# Antibody Fv variants against a bacterial pyridoxamine 5'-phosphate oxidase N-terminal domain-containing protein

Target sequence: MNQDSDHEKIGQEFQALRDSLKTVQLATIDSDGNPQASYAPCVWIENDCYLYLSELARHTQNLIANPAISLLLIESEEKSKNLFSRRRIMLQGEVSTIGRDSNQFVIIMAEFKGRFGDFIDVIEPLQDFHLFQINPQSGRFIRGFAQAYDLVGPGLREFKHIDMQSR

Starting Fv, numbered sequentially along each chain: VH: QVQLKESGPGLVAPSQSLSITCTVSGFSLSLYHLHWVRQPPGKGLEWLGVIYGSGGQEYNSALMSRVSISKDNSKSQVFLKMKSLQTDDTAMYYCARERETDDVILYFFHYWGQGTSVTVSS VL: QAVVTQESALTTSPGETVTLTCRSSTGAQSILIFQNWVQEKPDHLFTGLIGGISNRNPGVPARFSGSLIGDKAALTITGAQTEDEAIYFCALLSTRQWVFGGGTKLTVL

Predicted starting complex, target first:
């Protein structure tokens, strides 16, 4: 009877975790095909995630050569009730570059300024920085032990419970 | 070991063009930025420009009509070219590289070449 | 464009603490974040010391530290040594361009 209420609660928890984190953990692919772990400050506009990265950073060099990316948004250890089942969001997808001359660039960098302050005024004009949009192709939200949800539907905005016994 | 070495013509007549080569070793030019800086005799440092690992460039706005920077990644060489030389272009010319860092806010002039002297005189 | 101002000369003695300062004519926040300190020793021997606010480059002695003092970037040498006699340049990033100060000649007597 209250499927909409449960779906709304899960969506609220997803948003709360996402919005509680100013940085995201990253996995990128280097020129040898090996994974590289890193992190970056991020902003969200509706359901879209954006990164503003310097060419001097290895993960940026990786993304220019190979746009494949995986993201981990995970609650801090200090706030976790169970370290074996930390709440987290996992996204898999590709990046695309947003050009400096676009209206989108101006809007997104204003969000970076609002979130991170005056430091953004210094790095925004630097031509060796690239603005990436994350284009997720799949994702998963873990709310706790045995409470895993696939992100499904348009824009990956719906939640499908994963029955671990069927796997 | 990171090394940078400048080589240039030494003496150049006024109104002529300058070409200086920075030869690097111990790193890939595709992954790092390379800066050009000069020091006139008895004076301070003047930044001339940078070529990015990706090939993008920025220049000192006061000099941008006369200065160009290019590179050949396969030869590990960066080139500074400067036209319409005047006597006040007499200086030591250096190439420099930043330190690698995962922190986006740290641009260093950590590694320097020994410099090459250029005298503009008739 | 910004003008970067440094003391023209300072004198200290071995074992003393000395602080060099660096100020932008605009007072821009970017100077205080992207400050770089470069040392010039005889025969045009340049070495990068400090980047950002306080990050020492590898191999730089721990007696060198970077900081902010009011609206100025500061390089402090705690326990100066005779080999620290050099010219010290401050550099900042302003509107995609690096601007160097005039340099501070440090004499250690």
């Amino acid at each position: 009877m209250n499927q909409d209420s449960d779906h709304e609660k899960i969506g609220q928890e997803f948003q709360a975790l996402r919005d509680s984190l100013k940085t995201v953990q990253l996995a990128t692919i280097d020129s040898d095909g090996n994974p590289q772990a890193s992190y970056a400050p991020c902003v969200w506009i509706e359901n879209d995630c954006y990164l503003y990265l310097s060419e001097l950073a290895r993960h940026t060099q990786n993304l220019i050569a190979n746009p494949a990316i995986s993201l981990l948004l995970i609650e801090s250890e200090e706030k976790s009730k169970n370290l074996f089942s930390r709440r987290r969001i996992m996204l898999q997808g590709e990046v695309s570059t947003i050009g400096r001359d676009s209206n989108q660039f101006v809007i997104i960098m204003a969000e970076f300024k609002g979130r991170f302050g005056d430091f953004i005024d210094v790095i925004e004009p630097l031509q060796d920085f690239h603005l990436f949009q994350i284009n997720p192709q799949s994702g998963r939200f873990i709310r706790g032990f045995a409470q895993a949800y696939d992100l499904v539907g348009p824009g990956l905005r719906e939640f499908k419970h994963i029955d671990m016994q069927s796997r | 070991q990171v090394q940078l070495k400048e080589s240039g013509p030494g003496l150049v007549a006024p109104s002529q063009s300058l070409s200086i080569t920075c030869t690097v070793s111990g790193f890939s030019l595709s992954l790092y930025h390379l800066h050009w800086v000069r020091q006139p005799p008895g004076k301070g440092l003047e930044w001339l420009g940078v070529i990015y690992g990706s090939g993008g460039q920025e220049y000192n706005s006061a000099l941008m009509s006369r200065v160009s920077i290019s590179k050949d990644n396969s030869k590990s060489q960066v080139f500074l070219k400067m036209k319409s030389l005047q006597t006040d272009d007499t200086a030591m010319y250096y190439c420099a590289r930043e330190r690698e860092t995962d922190d986006v806010i740290l641009y260093f002039f950590h590694y320097w070449g020994q410099g090459t002297s250029v005298t503009v005189s008739s | 464009q910004a003008v970067v101002t440094q003391e023209s000369a300072l004198t200290t003695s071995p074992g003393e603490t000395v602080t060099l300062t660096c100020r932008s004519s605009t007072g821009a926040q970017s100077i205080l974040i992207f400050q770089n300190w470069v040392q010039e020793k005889p025969d045009h021997l340049f070495t990068g010391l400090i980047g950002g606010i306080s990050n020492r480059n590898p191999g730089v002695p721990a007696r060198f530290s970077g900081s902010l003092i009011g609206d100025k970037a500061a390089l402090t040498i705690t326990g100066a040594q005779t080999e620290d006699e050099a010219i010290y340049f401050c550099a900042l990033l302003s509107t995609r361009q690096w601007v160097f100060g005039g340099g501070t000649k440090l004499t250690v007597l």

All structures and binding outcomes here are computed predictions, unsupported by affinity measurements.

## VH L31D, H33F and E58D

VH L31 touches target Q61, VH H33 contacts target E55 and L56 and hydrogen-bonds to D128, and VH E58 grazes target Q127. The changes are predicted to be harmless but no help, so the starting Fv remains the working design. VH F33 loses the hydrogen bond, D31 keeps only a backbone bond, and D58 meets target Q127 more fully. Losses and gains may cancel.

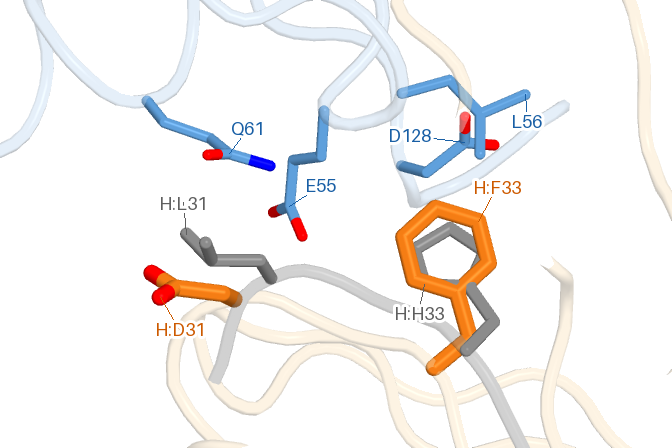
VH H33F and L31D (old side chains gray, new orange) with target E55, L56, Q61 and D128 (blue). These views use one predicted model apiece and draw its polar contacts as dashes; only those that persist from model to model count as bonds in the text.

## VH H33F and V104E; VL I31P

VH H33 hydrogen-bonds to target D128, VH V104 rests against target F129, and VL I31 has no lasting contact. This variant is predicted to improve binding and becomes the working design. VH E104 hydrogen-bonds to target H59 and the S54 backbone, while VL P31 meets target V122. Either gain could outweigh the bond that VH F33 cannot make.

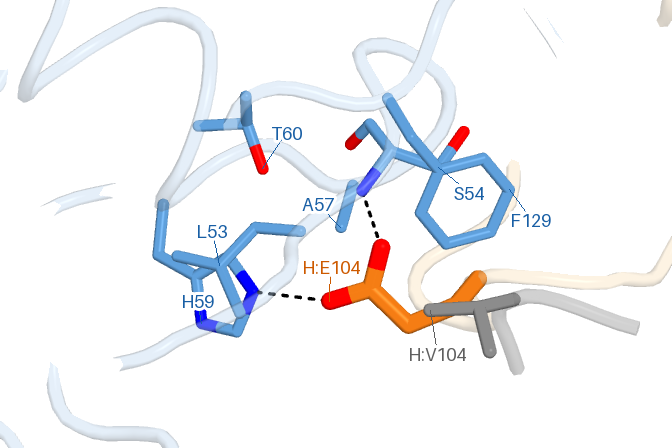
VH V104E with target L53, S54, H59 and F129.

## VH Y52D and I105L; VL R96M

VH Y52 lies against target Q127 and D128, VH I105 against target F119, and VL R96 against target P125. The calculation strongly disfavors the variant, which is dropped. No reliable binding arrangement emerges, so repulsion between the new aspartate and target D128 is only conjecture.

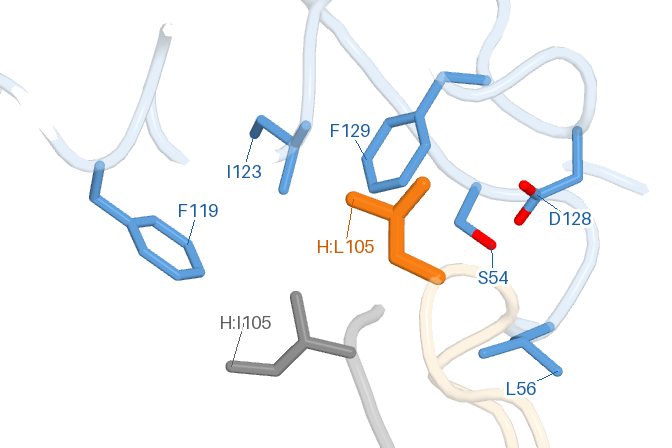
VH I105L, overlaid on the earlier pose, with target F119, I123 and F129.

## VH G56K, E58D and E100R; VL R96K

VH G56 lacks a steady partner, VH E58 and E100 graze target Q127 and R58 respectively, and VL R96 touches target P125. Superior by the score, this variant is carried forward. VH K56 and D58 both contact target Q127, the aspartate hydrogen-bonding to its backbone. VH R100 bonds to target Q61, and VL K96 retains target P125. The added bonds plausibly outweigh repulsion between VH R100 and target R58.

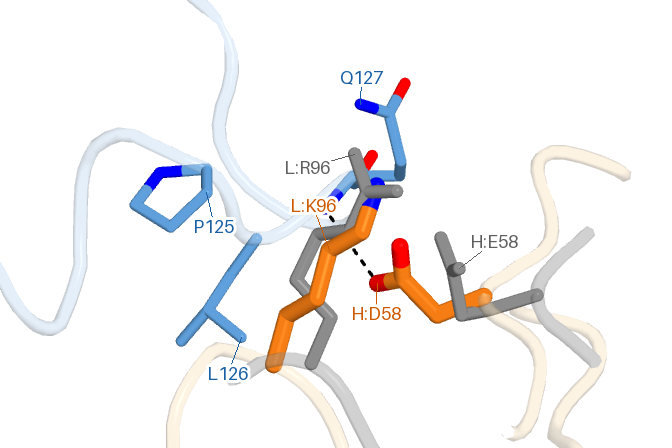
VL R96K and VH E58D with target P125, L126 and Q127.

## VH Y52R, K56N and E98I

VH Y52 and K56 share target Q127, the tyrosine also touching D128, while VH E98 brushes target L56. The changes are predicted to weaken binding greatly and are discarded. VH R52 keeps both neighbors and adds a salt bridge to target D128, and VH N56 displaces D58 as the partner of the target Q127 backbone. Charge pairing may be a poor substitute for an aromatic face.

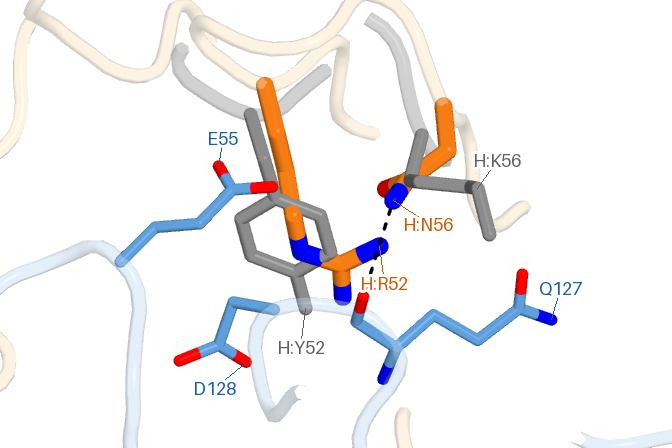
VH Y52R and K56N with target E55, Q127 and D128.

## VH Y52T, I105G and L106V

VH Y52 covers target Q127 and D128; in CDR-H3, I105 touches target F129 and VH L106 grazes target L56. The variant is far inferior by the score and is set aside. VH T52 hydrogen-bonds to target E55 but loses Q127, and VH G105 makes no stable contact. The smaller side chains probably bury less surface.

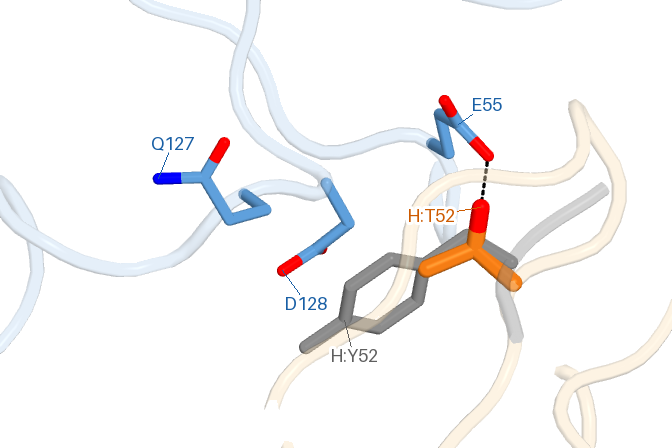
VH Y52T with target E55, Q127 and D128.

## VH L31V, G53S and S54I

VH L31 now only brushes target Q61, while VH G53 and S54 hydrogen-bond to target E55. Predicted binding is essentially unchanged, and the working design stands. VH S53 adds bonds to target E55 and Q61; VH I54 trades its side-chain bond for packing against target E55, I64 and H130. Both backbone bonds survive, perhaps explaining the tolerance.

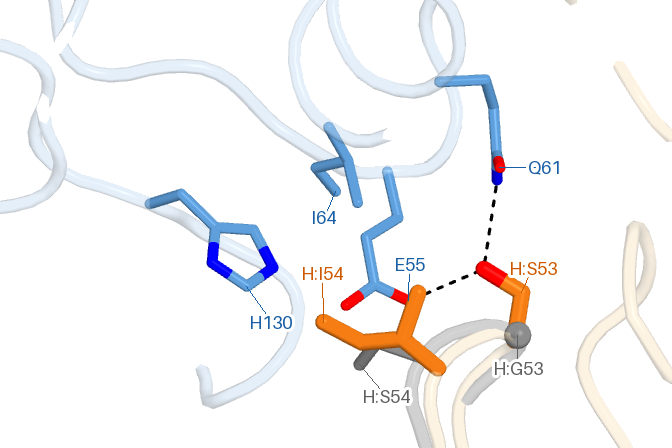
VH S54I and G53S with target E55, Q61, I64 and H130.

## VH G53I, Q57T and Y107R

The VH G53 backbone bonds to target E55, and VH Q57 grazes target Q127. VH Y107 contacts target L56 and L126 and hydrogen-bonds to D128. Predicted to strengthen binding, the variant becomes the working design. VH I53 and T57 preserve their contacts, while VH R107 keeps only target L56. The unchanged VH D103 gains a salt bridge with target R58, so the benefit may come indirectly from CDR-H3 resettling.

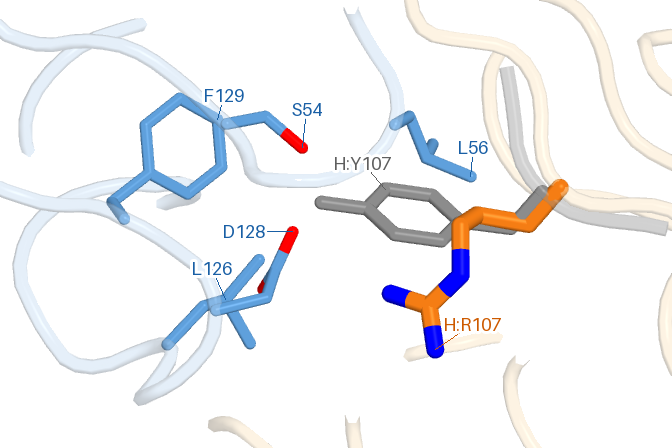
VH Y107R with target L56, L126 and D128.

## VH Y52V; VL S30E and K96R

VH Y52 sits against target Q127 and D128, VL S30 has no regular partner, and VL K96 touches target P125. The combination is predicted to be very harmful and is not kept. VH V52 loses target Q127, VL R96 retains target P125, and VL E30 lands beside target D118. Lost packing and repulsion between acids may both contribute.

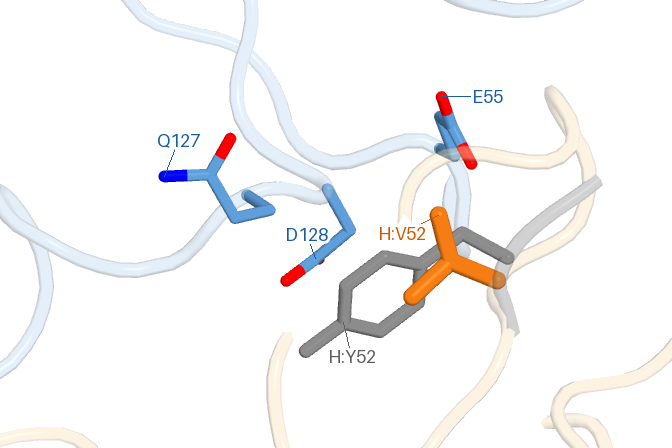
VH Y52V with target E55, Q127 and D128.

## VH H110D; VL S30D and Q35A

None of the replaced residues touches the target consistently. The changes are predicted to impair binding, leaving the working design in place. VL D30 brushes target D118 and V122, where an acid may be unwelcome, but such sparse contacts explain little.

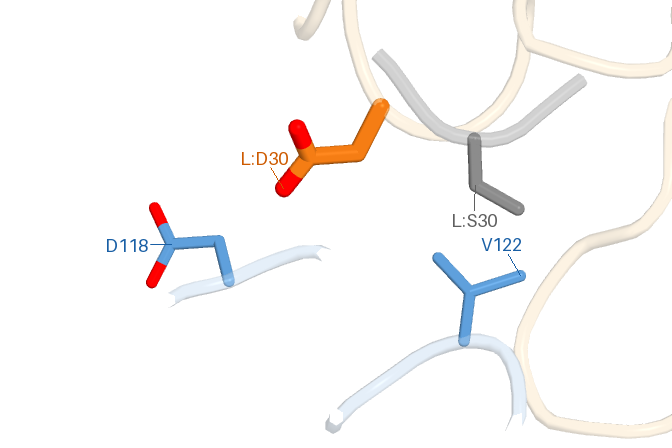
VL S30D with target D118 and V122.

## VH Y52N, K56N, D103W and L106V

VH Y52 contacts target Q127 and D128, and VH D103 pairs with target R58. VH K56 grazes target Q127 and H130, as VH L106 does target L56. Strongly disfavored by the calculation, the variant is dropped. Although VH N56 bonds to target Q127, VH N52 loses that neighbor and VH W103 disengages. Removing the tyrosine ring and the salt bridge may each be costly.

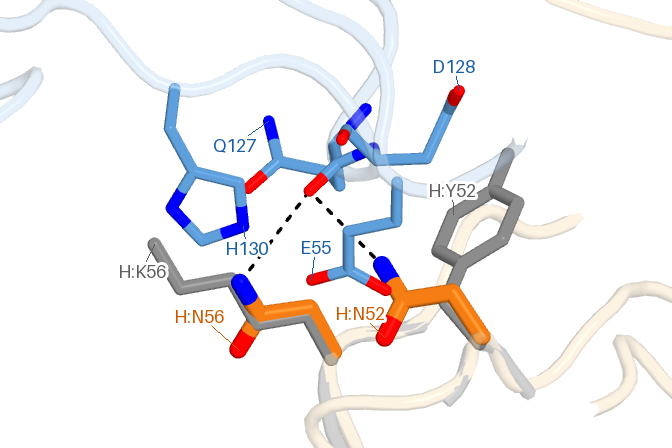
VH Y52N and K56N with target E55, Q127, D128 and H130.

## VH F33H, D102S and D103W

VH F33 lies against target E55, L56 and D128, while both VH aspartates engage target R58. These changes are predicted to impair binding severely and are discarded. VH H33 regains its bond to target D128, but VH S102 and W103 lose contact. Releasing target R58 is a likely cause.

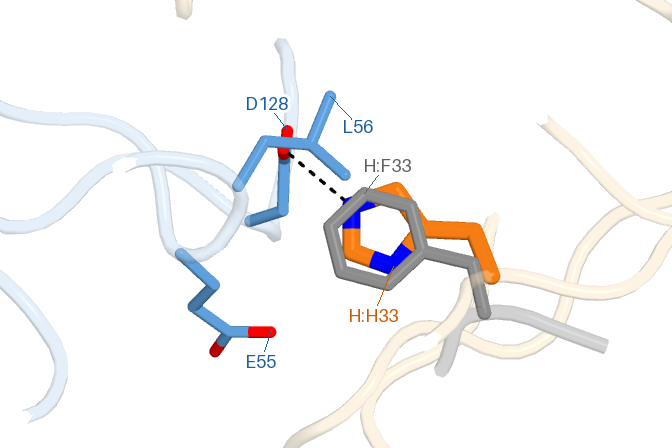
VH F33H with target E55, L56 and D128.

## VH T101I, D102I, E104M and R107Q

Target L56 is touched by VH R107 and, lightly, by VH T101 and E104; VH D102 meets target R58. By the score, the variant is far inferior to the working design, which stays. The new residues make glancing contacts at most, and VH D103 loses its salt bridge. With two fewer acids, the loop may suit target R58 less well.

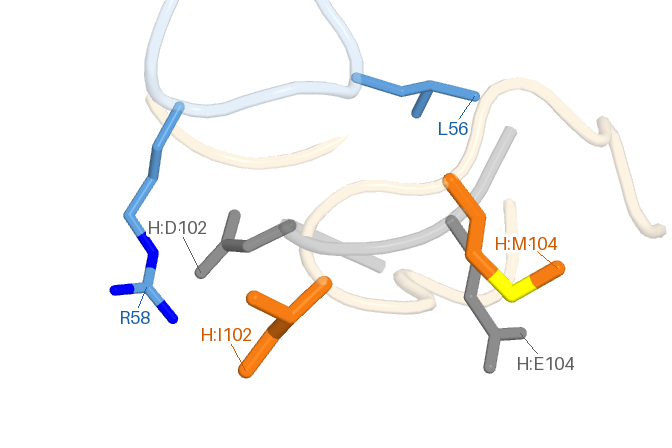
VH D102I and E104M with target L56 and R58.

## VH K56Y; VL Q29N and K96M

VH K56 brushes target Q127 and H130, VL Q29 has no persistent contact, and VL K96 rests on target P125. The calculation disfavors this variant, and it is not adopted. VH Y56 packs more fully against the same neighbors, and VL M96 retains target P125, so the contacts leave the decline unexplained.

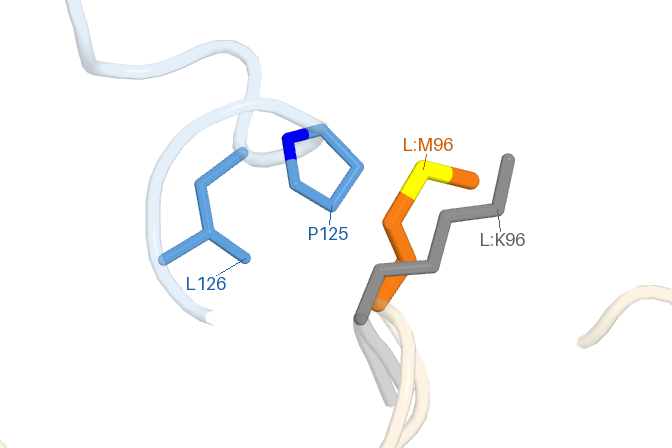
VL K96M with target P125 and L126.

## Retained changes and what the predictions favor

The best design carries VH H33F, G53I, G56K, Q57T, E58D, E100R, V104E and Y107R, with VL I31P and R96K. It is far superior to the starting Fv by the score, and its interface is confidently modelled.

Final sequences: VH: QVQLKESGPGLVAPSQSLSITCTVSGFSLSLYFLHWVRQPPGKGLEWLGVIYISGKTDYNSALMSRVSISKDNSKSQVFLKMKSLQTDDTAMYYCARERRTDDEILRFFHYWGQGTSVTVSS VL: QAVVTQESALTTSPGETVTLTCRSSTGAQSPLIFQNWVQEKPDHLFTGLIGGISNRNPGVPARFSGSLIGDKAALTITGAQTEDEAIYFCALLSTKQWVFGGGTKLTVL

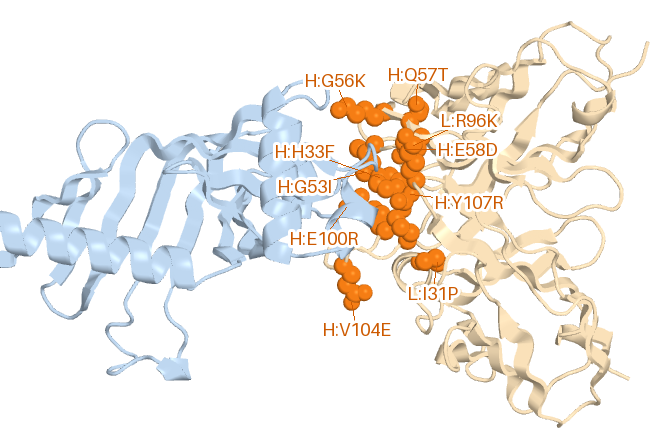
The final complex, with the target pale blue, the binder pale orange and changed side chains as orange spheres.

Because changes always come in groups, individual preferences are inferences. The predictions favor tyrosine at VH 52 against target Q127 and D128, and aspartates at VH 102 and 103 facing target R58. They also favor hydrogen bonds from VH 53 and 54, largely through the backbone, to target E55, from VH D58 to the target Q127 backbone, and from VH R100 to target Q61.

The target's nonpolar residues appear to need rings or long aliphatic segments. VH F33 and R107 cover target L56, while VL I33, F34, L93 and K96 cover target F119, V122, L126 and P125, respectively.

The predictions argue most clearly against replacing VH Y52 or breaking the VH D103 salt bridge, since every variant doing either fares much worse. More tentatively, they disfavor an acid at VL 30 beside target D118.